Interviewer: How does a binder grip a surface where aromatic rings sit among charged side chains and backbone groups seeking hydrogen bonds? That is the problem on UPF0102 protein A2365_01075, from the Parcubacteria group.

The target: MDGKKKKNNKKLGKIGEEMAEDFLKKKGYDVVDRNFRTKWGEIDLVCRKKDVIIFVEVKTRIGEKFGLPEDAFNKDKMFRLRRNADAYMAFNAKQFSSYKIEGVCIVMDERELDRARRIDHYEDLN

The starting nanobody: QVQLAESGGGLVQAGGSLRLSCAASGRTDDLRFMGWFRQAPGKERDFVAGINLRLRSPYYADSVKGRFTITRDNYKNTLYLQMDSLKPEDTAVYYCKGGKNVDPYDEEDSVWGQGTLVTVSS

Predicted complex (target, then binder):
Amino acid sequence: MDGKKKKNNKKLGKIGEEMAEDFLKKKGYDVVDRNFRTKWGEIDLVCRKKDVIIFVEVKTRIGEKFGLPEDAFNKDKMFRLRRNADAYMAFNAKQFSSYKIEGVCIVMDERELDRARRIDHYEDLN
Amino acid sequence: QVQLAESGGGLVQAGGSLRLSCAASGRTDDLRFMGWFRQAPGKERDFVAGINLRLRSPYYADSVKGRFTITRDNYKNTLYLQMDSLKPEDTAVYYCKGGKNVDPYDEEDSVWGQGTLVTVSS
């Protein structure tokens, strides 16, 4: 039971990240990296827009009942994401003036887990 | 699984130029860093220049800033180091490095070339 649920969540997260990437590209983001690992965790998407690097956390949820943004971006997650962003910028800051942290929440259809009901984009989580 | 082969080293007079090449082969798709380190006799390997392969952004050690230029030919999967205004202090074995982290000092899942000797005479 737990093993099958974990496998389905990992597969769902992968589908959600692909949807987030497509969504961001349509909004003019240049998606330059994904699933980048550090000792503090994983950065889901690394994007660029002009001279700004944008680190995006992707969250995938099933149905509408628990789509609260605060649950997706808790204090511990944001701390680790900021540390990841700082480490990334240490070797890239000369060409880029700043960075942003954003979130994308993919709300999946309860009946069809590869279809999104909506996509929520949070453009200022710094 | 990734192999790196350097070339282009040699003897040059102070003020001269050399271009080093590093050909990458094998599974290179998940590399995020390629760069150059150098090791003078009796010293540790020091970072020279690197490039973030995803952002295509170069980074230089202060000692070579303005004199060295790192570039990459994505088509040939080859990294270049153009070294101008060479000084005797630049004498070292130059090593190409590739890694799965953007941090040039991360040793996990990184690969080194065999090295190429650069000698700058006064």

Designer: Every structure and binding effect here is computed, not measured. Numbering runs sequentially along each chain, and replacements are always in the binder.

Interviewer: In CDR1, R32 salt-bridges target D33 and touches R34 and F36. In CDR2, S57 hydrogen-bonds to target N92. Does R to T at position 32, with S to T at 57, damage binding?

Designer: It does; predicted binding suffers, so the start remains our working design. No reliable pose emerges, perhaps because threonine cannot replace the salt bridge.

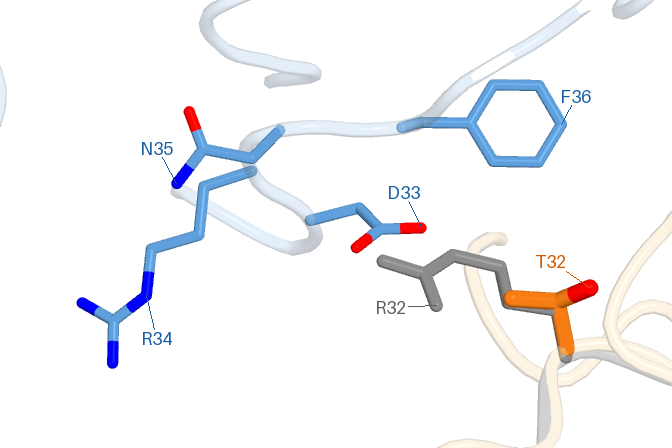
R to T at position 32 on the earlier pose, old side chain gray, new orange, and target D33, R34 and F36 blue. Only one of the repeated predictions is pictured each time, with dashes for its possible hydrogen bonds; only those that persist from model to model count as bonds in the text.

Interviewer: In CDR3, V102 rests against target F36 and Y88, and D103 against target F91. Would V to A at position 102, with D to N at 103, make the binder better?

Designer: Probably, by a lot; this becomes the working design. A102 keeps its neighbours and its backbone bonds to target N92, while N103 meets target F36 and bonds to R37's backbone. The pose shifts: binder N52 gains target D33, which binder R54 leaves for V31 and V32. Less bulk and charge may let the loop settle, though neither replacement is isolated.

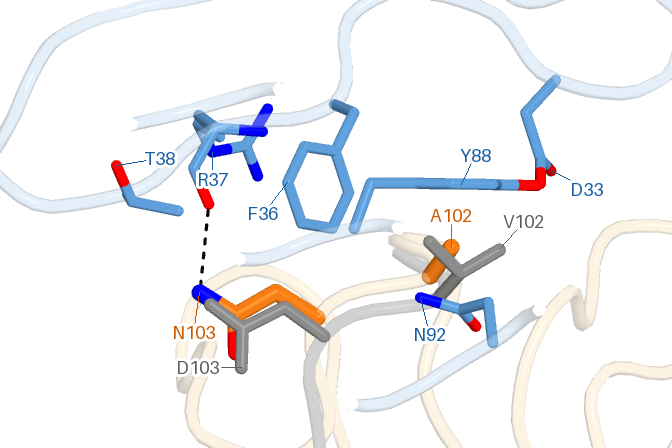
V to A at position 102 and D to N at 103 on the new pose, with target F36, R37 and N92.

Interviewer: Binder R32 now grazes target D33, while Y59 and P104 lean on target F91. Does R to N at position 32, with Y to I at 59 and P to L at 104, strengthen, weaken or preserve binding?

Designer: Weakens it greatly, by this estimate. Placement is uncertain; losing proline's rigidity may unsettle CDR3.

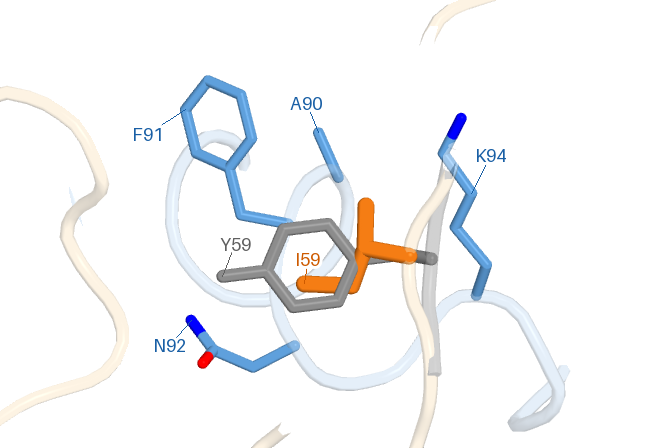
Y to I at position 59 on the earlier pose, near target F91.

Interviewer: What happens to recognition with R to G at position 56, Y to L at 59 and D to N at 109? Only Y59 has a steady partner, target F91.

Designer: Predicted recognition improves, and all three carry forward. L59 still meets F91 and the others stay clear, so contacts don't explain the gain.

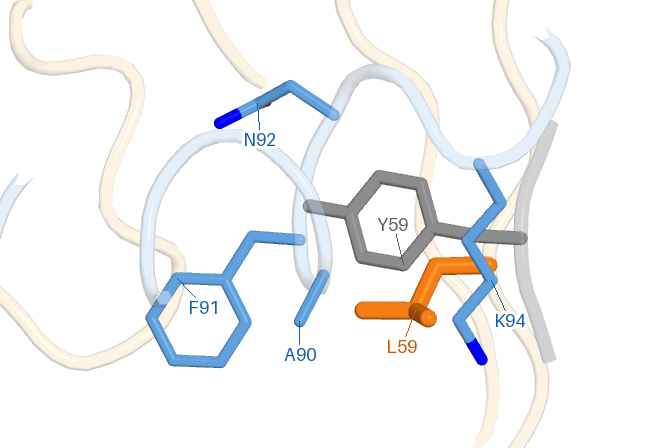
Y to L at position 59, near target F91.

Interviewer: Binder R54 holds target V31's backbone and V32, Y105 touches target F91, and D106 salt-bridges target R37. After R to K at position 54, Y to N at 105 and D to S at 106, how well does it bind?

Designer: Probably less well. K54 keeps only V32, N105 skims F91, and S106 loses the bridge. Any of these losses could matter.

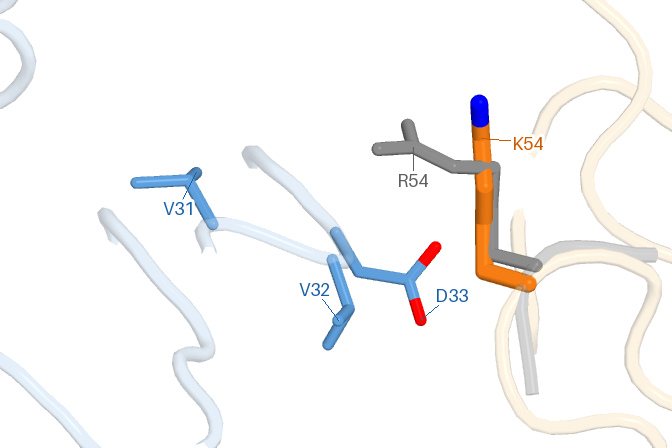
R to K at position 54, near target V31 and V32.

Interviewer: Assess whether G to A at position 99, K to E at 100 and S to V at 110 damage binding. None of these CDR3 residues steadily contacts the target.

Designer: They don't; predicted binding improves, and they join the working design. They make no lasting contact either, so an effect on loop shape or charge is only a guess.

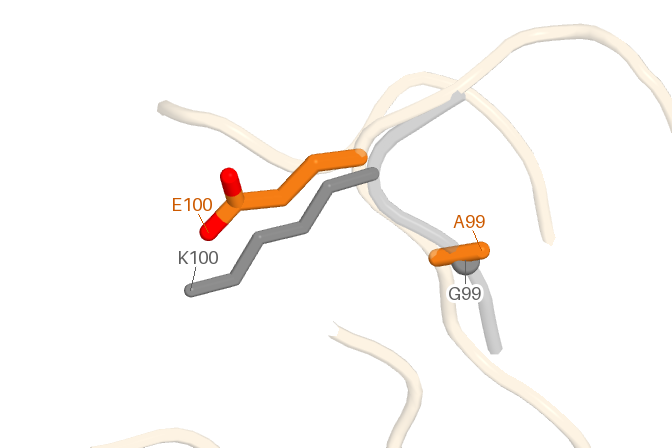
G to A at position 99 and K to E at 100, with no target residue close enough to draw.

Interviewer: Binder A102 touches target F36 and N92, Y105 target F91, and D106 target R37. Would A to Y at position 102, Y to M at 105 and D to Q at 106 help?

Designer: Probably not; it looks much worse, with no dependable pose. Tyrosine may crowd position 102, and glutamine lacks the charge for R37.

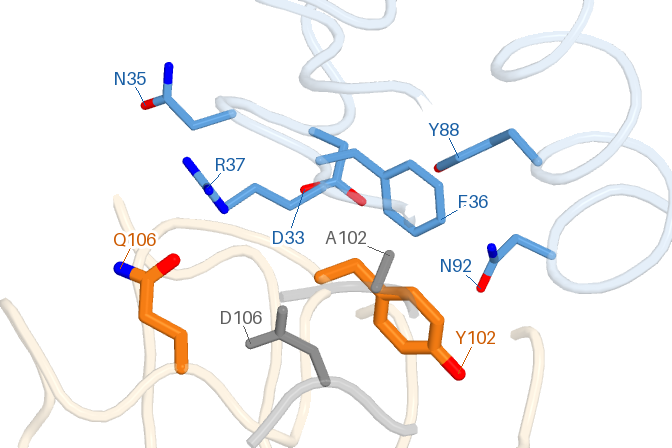
A to Y at position 102 and D to Q at 106, near target F36, R37 and N92.

Interviewer: Binder R54 contacts target V31 and V32; N101 bonds to the backbone of target N35 and R37. What is your estimate for R to Y at position 54 with N to S at 101?

Designer: Much weaker binding, by this estimate. Y54 keeps V32 and bonds to target D30, but S101 disengages. Serine is probably too short to reach that strand.

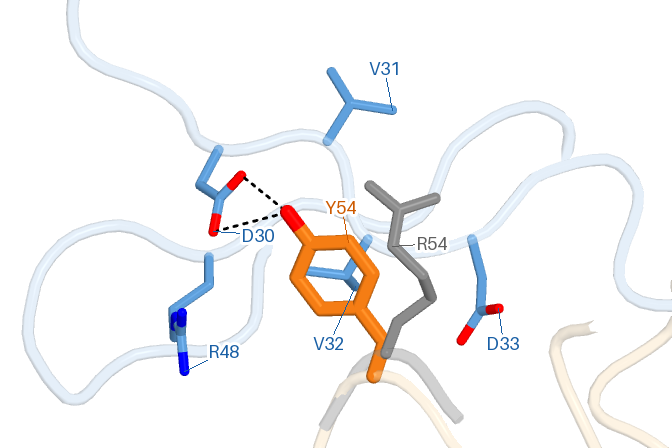
R to Y at position 54, near target D30, V31 and V32.

Interviewer: Binder L55 nestles among target V32, R48, Y88 and F96; S57 bonds to target N92 and Q95; N103 contacts target F36, R37 and F91. How do L to K at position 55, S to L at 57 and N to W at 103 affect recognition?

Designer: Predicted recognition suffers badly, and the pose is unresolved. Burying lysine among mostly nonpolar neighbours could be costly, as could losing hydrogen bonds.

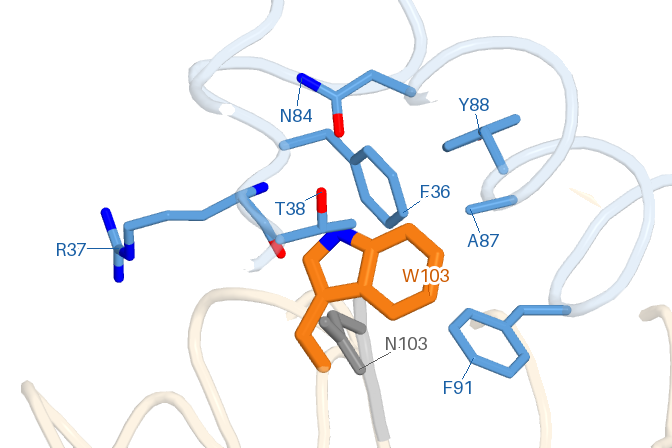
N to W at position 103 on the earlier pose, near target F36, R37 and F91.

Interviewer: Binder D106 and E108 salt-bridge target R37. After D to K at position 106 and E to V at 108, how well does it bind?

Designer: Probably far less well. No clear pose appears; R37 loses its acidic partners and may repel the lysine.

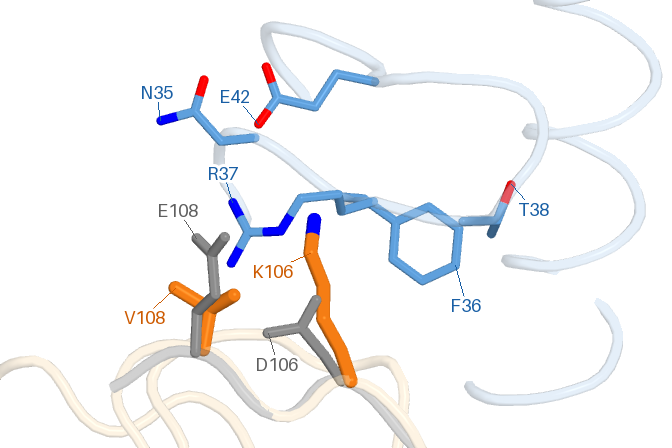
D to K at position 106 and E to V at 108 on the earlier pose, near target R37.

Interviewer: Binder R54 and N103 bond to target backbone at V31 and R37 respectively. Does R to M at position 54, with N to W at 103, damage binding?

Designer: It does, severely, in the prediction. M54 touches target V32, and W103 target F36, T38 and F91, but those backbone bonds vanish, as do bonds from binder N52 to target D33 and binder N101 to target N35. Packing apparently cannot compensate.

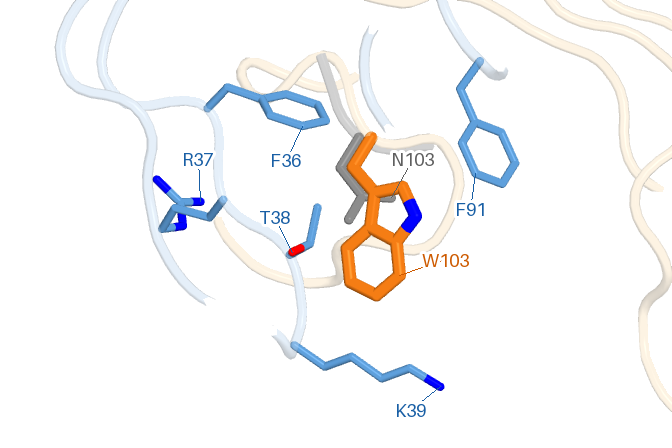
N to W at position 103, near target F36, T38 and F91.

Interviewer: Binder R32 and N52 engage target D33, N52 also holds target N92, and Y105 meets target F91. Would R to E at position 32, N to D at 52 and Y to G at 105 improve things?

Designer: Probably not; it looks far worse and has no settled placement. The new acids plausibly repel D33.

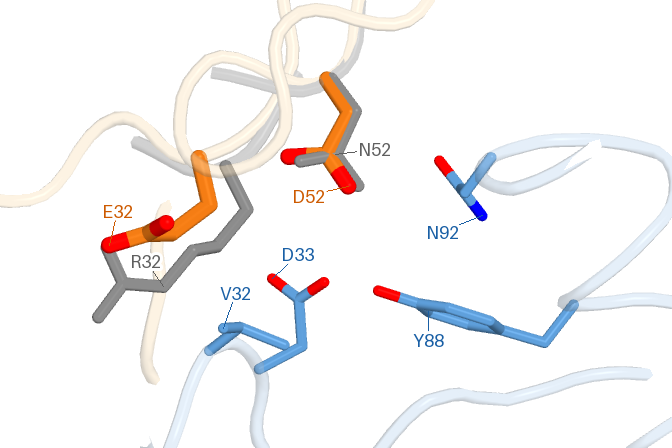
N to D at position 52 and R to E at 32 on the earlier pose, near target D33 and N92.

Interviewer: Binder L31, in CDR1, has no regular partner; L59 touches target F91, and A102 target F36 and N92. Do L to W at position 31, L to Y at 59 and A to V at 102 strengthen, weaken or preserve binding?

Designer: Weaken it sharply, by this estimate. W31 stays unengaged and Y59 keeps F91. V102 presses against target F36, Y88 and N92 but lacks the backbone bond, and binder N101 loses its bond to target R37. Valine's branching may displace the loop.

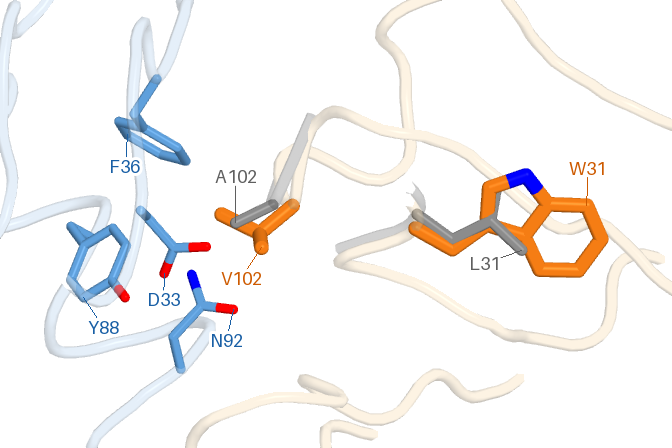
A to V at position 102 and L to W at 31, with target F36, Y88 and N92.

Interviewer: Binder L55 sits by target V32, Y88 and F96, N101 along target N35 and R37, and P104 on target F91. How does recognition respond to L to S at position 55, N to Q at 101 and P to Y at 104?

Designer: It is predicted to suffer greatly. Without a trustworthy pose, I can only suspect lost nonpolar packing and altered loop geometry.

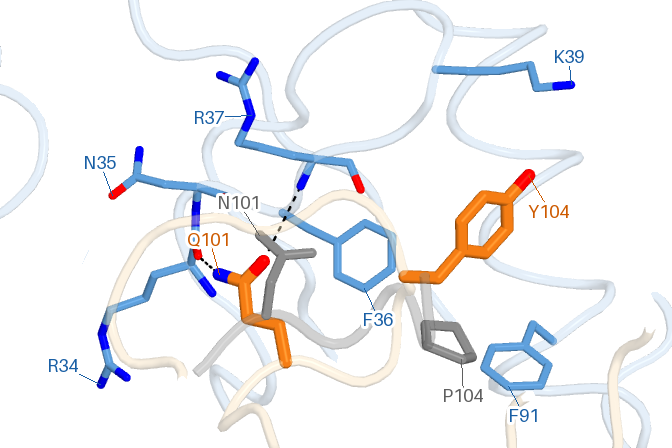
N to Q at position 101 and P to Y at 104, near target N35, R37 and F91.

Interviewer: Binder A99 lacks steady contacts; N103 touches target F36, F91 and R37's backbone. After A to G at position 99 and N to D at 103, how well does it bind?

Designer: Probably much less well, with no convincing pose. Aspartate's side chain cannot donate a hydrogen bond as asparagine's can, though glycine may also loosen the loop.

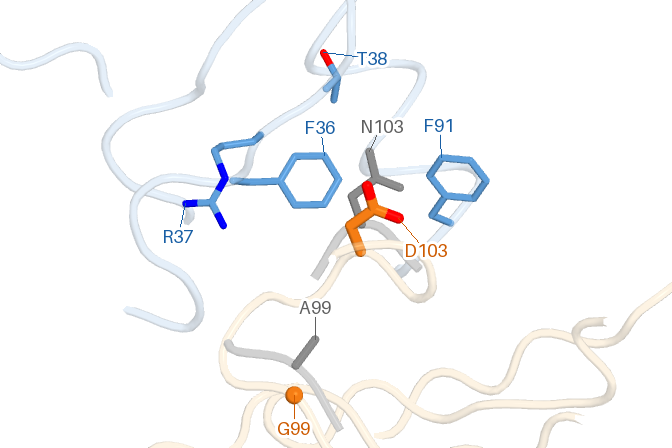
N to D at position 103 and A to G at 99 on the earlier pose, with target F36, R37 and F91.

Interviewer: Binder R54 and N103 hold target backbone, and Y105 meets target F91. Assess whether R to M at position 54, N to V at 103 and Y to L at 105 damage binding.

Designer: They do; expected binding falls steeply and the pose is doubtful. Nonpolar side chains cannot make those backbone bonds, which may explain it.

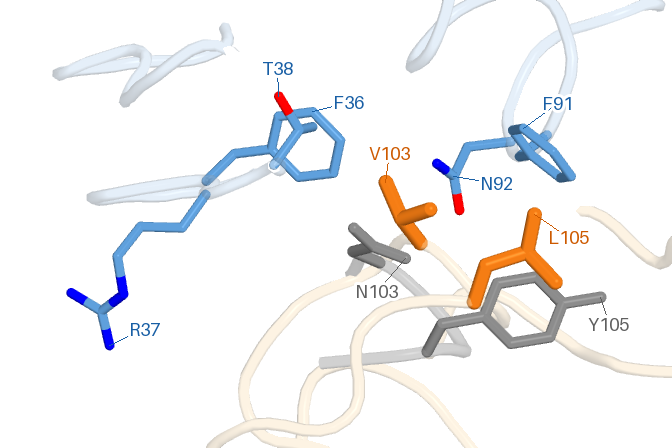
N to V at position 103 and Y to L at 105, near target F36, R37 and F91.

Interviewer: Which design comes out best?

Designer: The one carrying G56, L59, A99, E100, A102, N103, N109 and V110. It has a confidently modelled interface and is predicted to bind far better than the start.

Its sequence: QVQLAESGGGLVQAGGSLRLSCAASGRTDDLRFMGWFRQAPGKERDFVAGINLRLGSPLYADSVKGRFTITRDNYKNTLYLQMDSLKPEDTAVYYCKGAENANPYDEENVVWGQGTLVTVSS

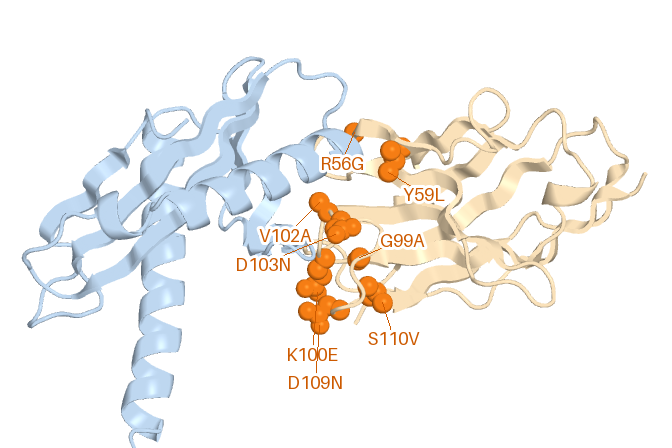
The final complex, target pale blue and binder pale orange, with side chains that differ from the start as orange spheres.

Interviewer: What does this target want from a binder?

Designer: Replacements come in groups, so individual preferences are inferences. The predictions favor hydrogen bonds to the target's strand backbone, from asparagines at binder 101 and 103 and arginine at 54, with a small alanine at 102. They favor acids at 106 and 108 facing target R37, and binder R32 and N52 facing target D33. Binder L55 covers the patch around target V32, Y88 and F96; small, polar S57 bonds to target N92 and Q95; and binder L59, P104 and Y105 surround target F91.

They disfavor bulk at 102, charged or polar residues at 55, like charges facing target D33 or R37, and trading backbone hydrogen bonds for packing alone.